# Designing a nanobody against the SurA PpiC domain

Target, the PpiC domain of the chaperone SurA from Shewanella sp.: DVEYQIGHILIDVPNNPNSEQLEASSKRANAVLERLKSGEDFRRTAIASSSGPKALEGGIWDYMNINEMPTLFAEVINGAKKGDIIGPIKSGAGFHIIKIMD

Starting nanobody, numbered sequentially along the chain: QVKLEESGGGLVQAGRSLRLSCAASEHISEFDAIGWFRQAPGKERESVAVILQRENLTSYADSVKGRFTISRDNAKKTLYLQMNSLKPEDTAVYYCAAWHSDFFKLESWGQGTQVTVSS

The predicted pose of the binder on its target:
Amino acid sequence: DVEYQIGHILIDVPNNPNSEQLEASSKRANAVLERLKSGEDFRRTAIASSSGPKALEGGIWDYMNINEMPTLFAEVINGAKKGDIIGPIKSGAGFHIIKIMD
Amino acid sequence: QVKLEESGGGLVQAGRSLRLSCAASEHISEFDAIGWFRQAPGKERESVAVILQRENLTSYADSVKGRFTISRDNAKKTLYLQMNSLKPEDTAVYYCAAWHSDFFKLESWGQGTQVTVSS
């Protein structure tokens, strides 16, 4: 019954990526993560760098409870605190960075 | 698996217009979001315009607001990007993309269509 609001950044990979393409995307994701951890604003970073569907909205999702979260994120969010920046998390779509907004 | 194919790019003079199309192999109404990205040489891929279908919300990058319009035709399974008042800065490969109900799952990129805007 606790609701979370997350920020989400997707650093995508090309379709059918080779190992070089995956490595390049991983490096981009880590660079974005380092900028966020150094204090760069999450919303502005999402606008500049995210391939996710809400990038132009600053990557900010509607509030949802843990049962509504994708399984990929549920475990890492379930122990996290407001302000935590988590990632990169790999999936078939690429590399994800999550911030616990509320 | 959904397939997306972009078309409509080309070489145009600044100030002119182009309309990009993205043909989908499945009904586009089934996606939670659909949109356009672009990538200029030496730059990261950036979002241009996205329809969040569940929210019925359309968003544009600040650099294209007022000039570009995203639209869709569900019967034709086609997404469009009307690009007016083109500038050399709009030169890029344009891609369409679709996201399913899991916002973390980008289903497909097209191969892209080149737009080149000359002075």

Nothing here is tested in an assay: all structures and effects on binding are a model's predictions.

## S to K at position 108

Problem: How is this CDR3 candidate predicted to fare against the reference, meaning the best design so far?

Solution: About equally, so the starting design remains the reference. Binder S108 only grazes target N15. K108 rests against target D12 and N15, forms a salt bridge with D12 and hydrogen-bonds to the V13 backbone. The cost of stripping water from the charges may cancel these gains.

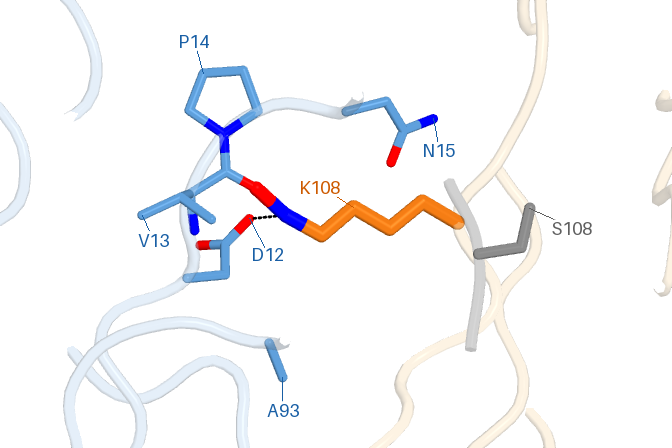
S to K at position 108, with the old side chain gray, the new one orange, and target residues including D12, V13 and N15 blue. The close-ups each come from a single predicted structure, whose polar contacts are dashed; some don't hold up in repeat predictions, and the text doesn't count them.

## F to Y at position 104

Problem: How is this CDR3 candidate expected to bind compared with the reference?

Solution: Far more weakly, by prediction, and the swap is dropped. Binder F104 nestles among target H8, W61, P70 and F73, whereas with Y104 the binder cannot be placed reliably. The added hydroxyl may fit poorly in these largely nonpolar surroundings.

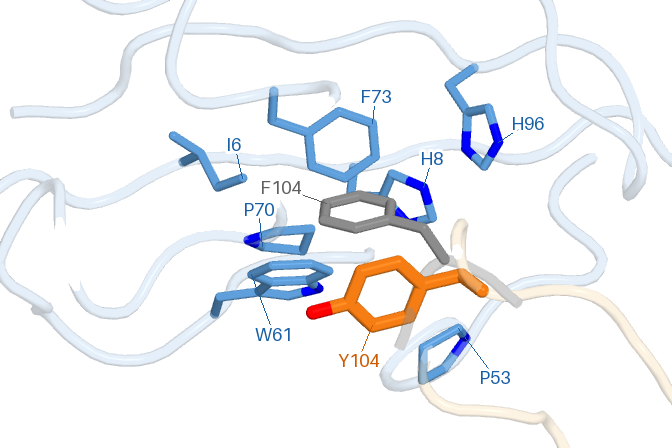
F to Y at position 104, with target H8, W61, P70 and F73.

## F to I at position 103

Problem: Would this CDR3 swap hurt how the binder sticks?

Solution: No, it is predicted to have little effect, and the reference stands. Binder F103 lies against target W61. I103 keeps that contact and adds target P53, while binder W109 loses its hydrogen bond to target D12. An aromatic ring seems optional here.

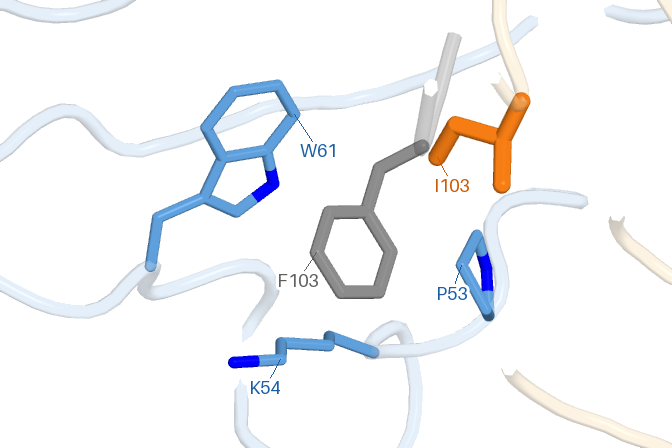
F to I at position 103, with target P53, K54 and W61.

## E to M at position 107

Problem: Would the binder lose grip with this CDR3 swap?

Solution: No, its predicted grip tightens, and M107 enters the reference. Binder E107 has no lasting contact, while M107 settles against target S51 and A93. A flexible, uncharged side chain probably suits this patch better than a carboxylate, which prefers to stay in water.

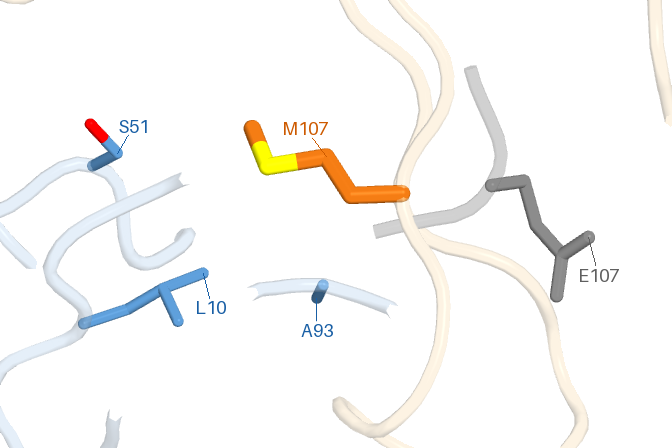
E to M at position 107, with target L10, S51 and A93.

## V to E at position 50, L to V at 52 and L to R at 57

Problem: Do these CDR2 swaps enhance binding?

Solution: No, they reduce predicted binding and are discarded. Binder V50 skims target P53 and L56, whereas E50 presses on P53 and hydrogen-bonds to the K54 backbone. Shortening binder L52 keeps target K54 but gives up P53. Binder R57 turns a faint contact with target E57 into a salt bridge, but sits near the like charge of target K54.

Elsewhere, binder M107 gains target L10. However, binder E55 loses its salt bridge to target K54, binder W99 its hydrogen bond to the target S51 backbone, and binder F104 its contact with target H8. The losses seem to outweigh the gains, though no single swap can be blamed.

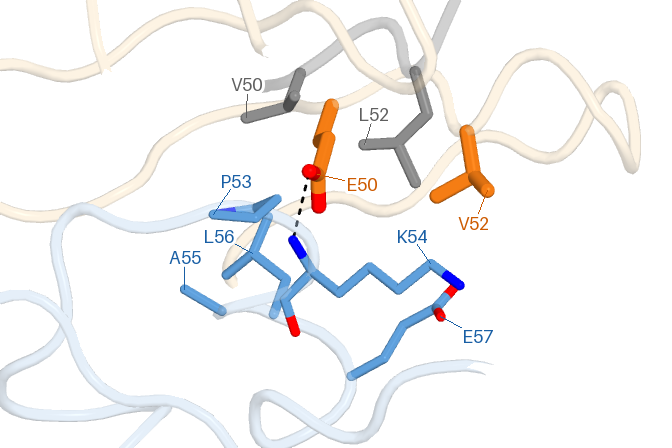
V to E at position 50 and L to V at 52, with target P53, K54, L56 and E57.

## F to A at position 104

Problem: Would the binder bind better or worse after this CDR3 swap?

Solution: Neither: predicted binding is similar, so F104 stays. In the reference, its ring touches target H8, P53, W61 and P70. A104 instead meets target P70, L72 and F73, and its backbone hydrogen-bonds to target S91 and H96. Binder F103 also picks up target W61. The loop appears to resettle, making up for the missing ring.

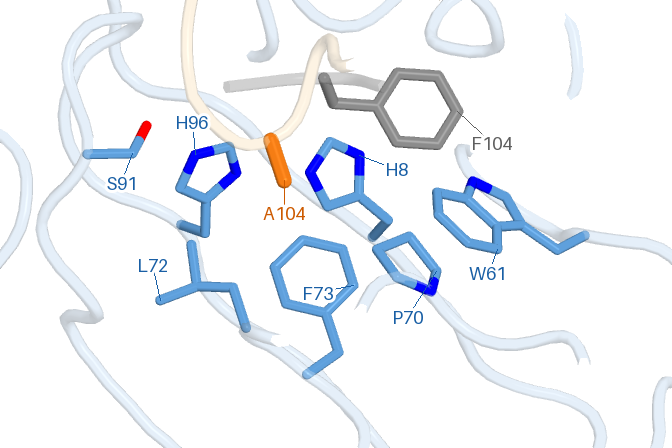
F to A at position 104, with target W61, P70, L72, F73, S91 and H96.

## K to L at position 105

Problem: How does this CDR3 candidate fare against the reference?

Solution: It is predicted to fare better, and L105 is carried forward with M107. Binder K105 offers only backbone hydrogen bonds to target G92 and A93. L105 tucks against target P70, L72, F73 and S91, while its backbone bonds to S91 and the A93 backbone. Covering this mostly hydrophobic patch with leucine plausibly explains the gain.

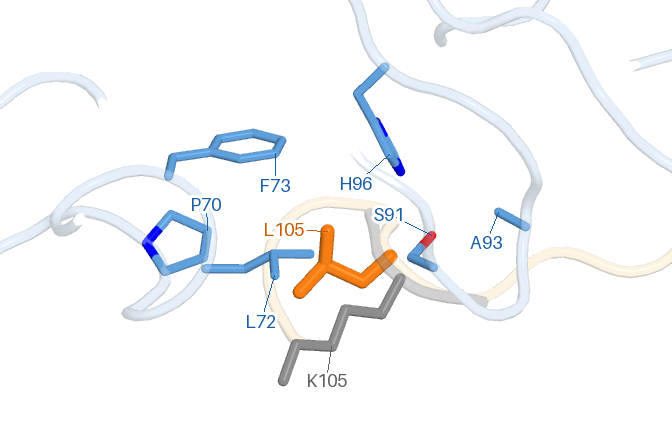
K to L at position 105, with target P70, L72, F73, S91 and A93.

## I to L at position 28, F to Y at 103 and M to R at 107

Problem: How does a candidate with these CDR1 and CDR3 swaps bind compared with the reference?

Solution: It is predicted to bind far more weakly, and none is kept. Binder position 28 makes no lasting contact either way. Binder F103 touches target W61, M64 and P70, but Y103 retains only P70. Binder R107 keeps methionine's contact with target A93 and adds hydrogen bonds to the target V13 and A93 backbones.

Meanwhile, binder W99 loses its bond to target S51, and binder L105 loses its packing against target S91 and its backbone bond to A93. This candidate alone cannot show which swap is responsible.

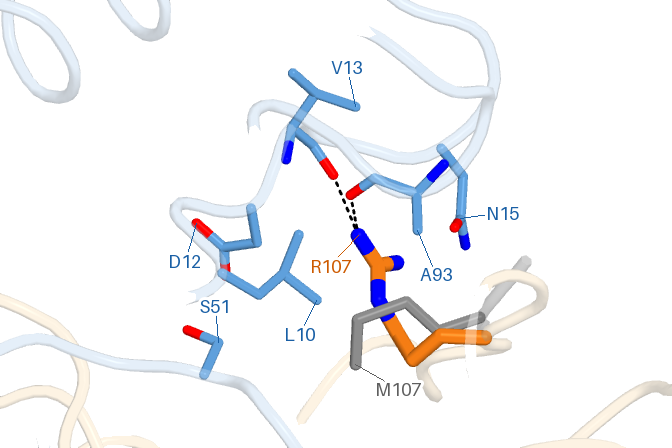
M to R at position 107, with target V13, S51 and A93.

## L to I at position 106

Problem: Would this CDR3 swap hurt how the binder sticks?

Solution: Yes, it is predicted to hurt, so L106 stays. Binder L106 brushes target G92 and A93, and I106 brushes only A93. Such faint contacts hardly explain the result. Isoleucine's branch next to the backbone may constrain the loop.

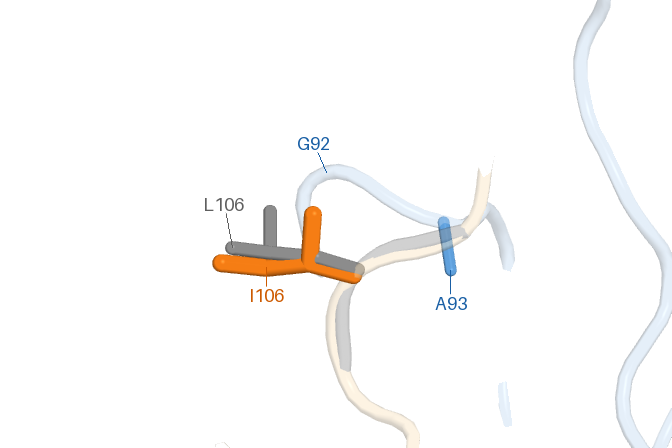
L to I at position 106, with target G92 and A93.

## M to R at position 107

Problem: Would the binder lose grip with this CDR3 swap alone?

Solution: Yes, its predicted grip loosens greatly, and M107 stays. R107 again keeps the contact with target A93 and bonds to the target V13 and A93 backbones, while binder F103 gains target M69. Once more, binder W99 loses its bond to target S51, and binder L105 loses its packing against target S91 and its backbone bond to A93.

The long, charged arginine seems to make its own bonds at its neighbours' expense. It could by itself account for the large drop in the earlier combination containing it.

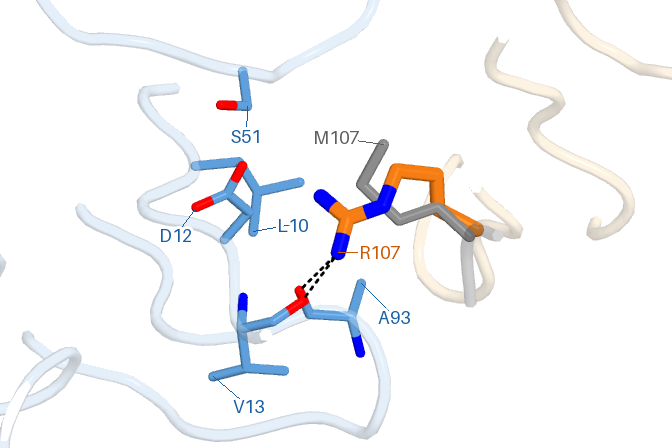
M to R at position 107, with target L10, D12, V13, S51 and A93.

## L to T at position 105, L to A at 106 and M to V at 107

Problem: Do these CDR3 swaps enhance binding?

Solution: No, predicted binding falls, and the reference is unchanged. Binder T105 merely skims target L72, S91 and A93, without leucine's close packing and backbone bonds. Binder A106 loses the light touch on target G92 and A93, while binder V107 still meets A93.

Binder V50 also leaves target P53, and binder W99 and W109 lose their hydrogen bonds to target S51 and N15, respectively. Uncovering the hydrophobic patch is a plausible cause, but the swaps are not tested separately.

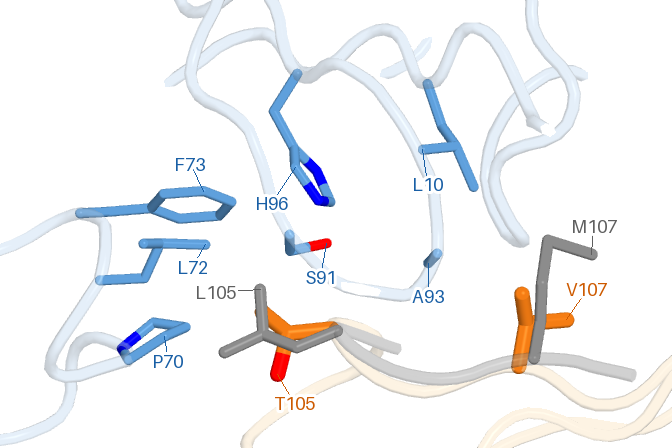
L to T at position 105 and M to V at 107, with target P70, L72, F73, S91 and A93.

## A to G at position 33

Problem: Would the binder bind better or worse after this CDR1 swap?

Solution: Far worse, by prediction, so A33 stays. Binder A33 only grazes target P53, yet G33 leaves the binder with no dependable placement. That small contact does not explain so large an effect. Perhaps alanine's methyl group supports the binder's own shape, which flexible glycine loosens.

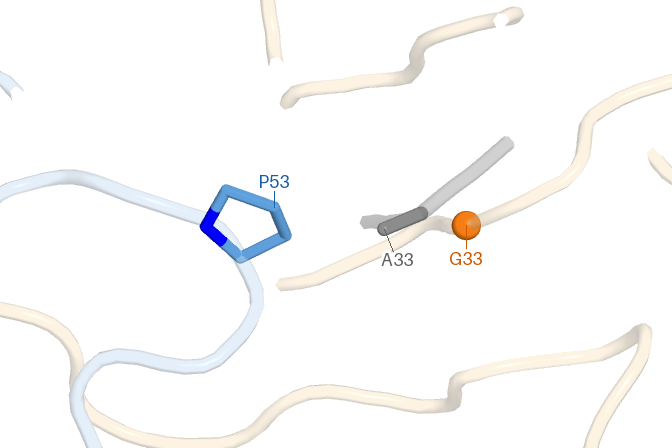
A to G at position 33, with target P53.

## L to Y at position 52 and S to H at 108

Problem: How does this pair of CDR2 and CDR3 swaps fare against the reference?

Solution: It is predicted to fare worse and is set aside. Binder L52 lies against target P53 and K54. Y52 keeps K54 but trades the P53 packing for a hydrogen bond to that residue's backbone. Binder H108 loses serine's slight contact with target N15.

Binder V50 also parts from target P53, and binder L105 stops packing against target S91. The new bond may not repay the lost packing, and either swap could contribute.

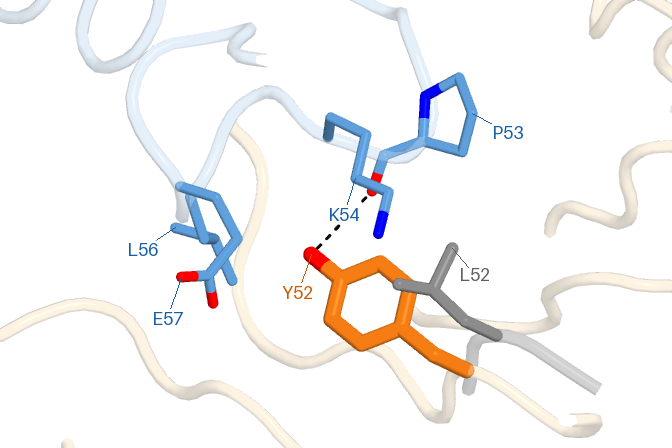
L to Y at position 52, with target P53, K54, L56 and E57.

## F to D at position 103

Problem: How does this CDR3 candidate bind compared with the reference?

Solution: It is expected to bind about as well, and F103 stays. The binder's ring spans target W61, M64 and P70, whereas D103 reaches only P70. The contacts do not explain this tolerance, but it agrees with the isoleucine result: the ring seems to add little overall.

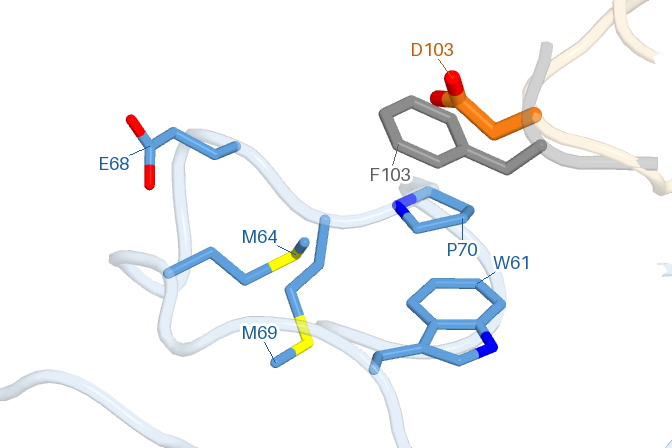
F to D at position 103, with target W61, M64 and P70.

## F to Y at position 103 and L to G at 106

Problem: Would these CDR3 swaps hurt how the binder sticks?

Solution: No, they are predicted to help, and both join the reference. Binder Y103 keeps phenylalanine's contacts with target W61, M64 and P70. Binder G106 grazes only target A93, where leucine also brushes G92, and binder L105 gains a backbone-to-backbone hydrogen bond with target G92. Glycine may let the loop settle more closely, though the credit belongs to the pair.

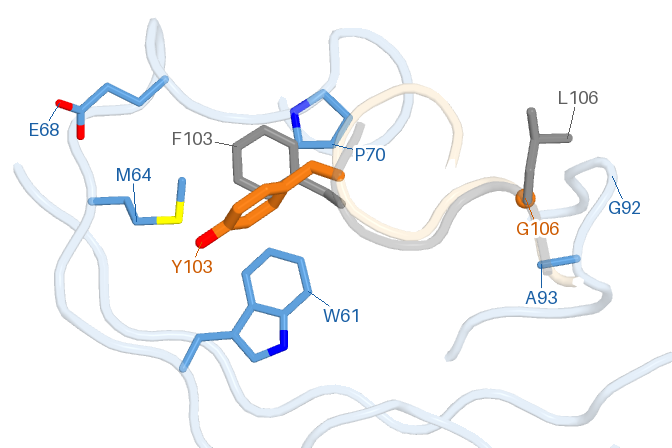
F to Y at position 103 and L to G at 106, with target W61, M64, P70, G92 and A93.

## S to D at position 101, D to E at 102 and F to A at 104

Problem: Would the binder lose grip with these CDR3 swaps?

Solution: No, its predicted grip tightens, and all three are kept. Binder position 101 has no lasting contact before or after, and position 102 shifts a light touch from target P70 to W61. Binder A104 keeps target P53 but gives up W61.

Binder Y103 now reaches target M69 and hydrogen-bonds to the target E68 backbone, while binder L105 loses target L72. Removing the neighbouring ring may give Y103 room. Still, A104 alone is neutral in an earlier reference, so the gain cannot be assigned to it.

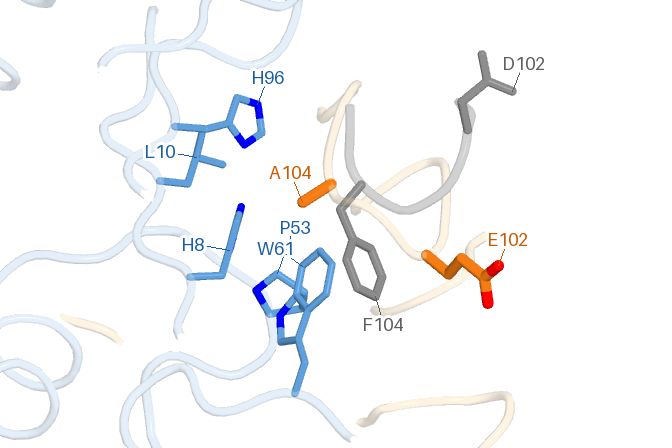
F to A at position 104 and D to E at 102, with target H8, P53 and W61.

## A to T at position 104 and G to A at 106

Problem: Do these CDR3 swaps enhance binding?

Solution: No, they reduce predicted binding, and neither is kept. Binder T104 retains target P53 and adds both packing and a hydrogen bond with target H8. Binder A106, like glycine, only skims target A93. These contacts do not explain the decline, which might reflect a polar group at 104, lost flexibility at 106, or both.

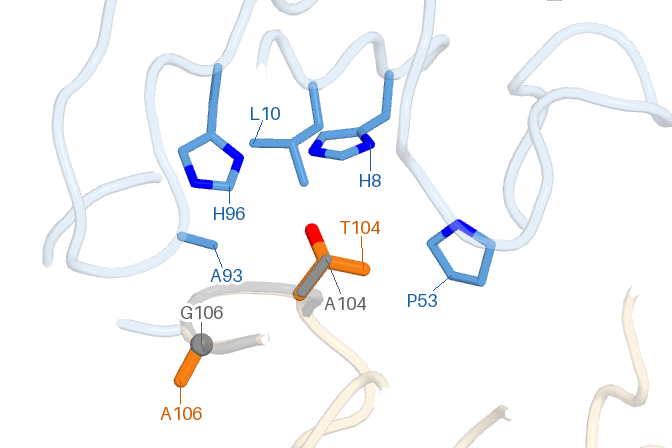
A to T at position 104 and G to A at 106, with target H8, P53 and A93.

## The final design and what the target wants

The best design overall carries D101, E102, Y103, A104, L105, G106 and M107, all in CDR3. It is predicted to bind far better than the start, with a confidently modelled interface.

Final sequence: QVKLEESGGGLVQAGRSLRLSCAASEHISEFDAIGWFRQAPGKERESVAVILQRENLTSYADSVKGRFTISRDNAKKTLYLQMNSLKPEDTAVYYCAAWHDEYALGMSWGQGTQVTVSS

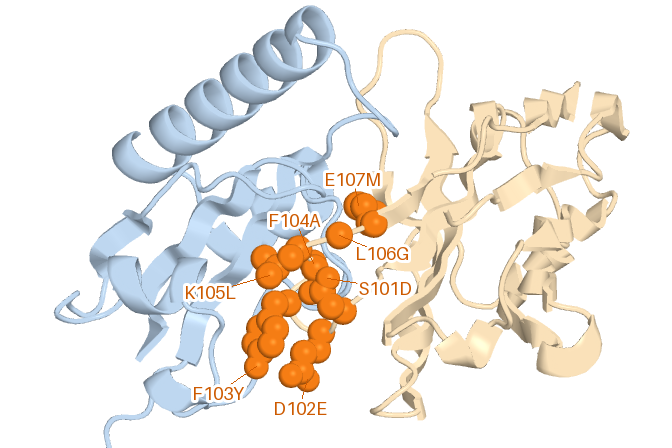
The whole final complex, with the target pale blue, the binder pale orange and the side chains that differ from the start as orange spheres.

The predictions favor hydrophobic side chains at two binder positions: leucine at 105, against target P70, F73 and S91, and methionine at 107, against target A93. Each helps as a single swap. Binder Y103, spanning target W61, M64, M69 and P70, is favored together with G106, although position 103 also tolerates isoleucine and aspartate. Small A104 is favored in combination with D101 and E102.

The favored design also preserves its supporting contacts. Binder V50, L52 and W99 give target P53 nonpolar company, and binder R45 and E55 pair with the opposite charges of target D12 and K54. Hydrogen bonds link binder W99 to target S51, and the binder L105 backbone to target S91, G92 and A93.

In the binder, the predictions argue most strongly against tyrosine at 104, arginine at 107 and glycine at 33, and also against isoleucine at 106 and the tested combinations that alter CDR2. They favor judging any new hydrogen bond or salt bridge by what it displaces, since added polar contacts often come with no predicted gain on this target.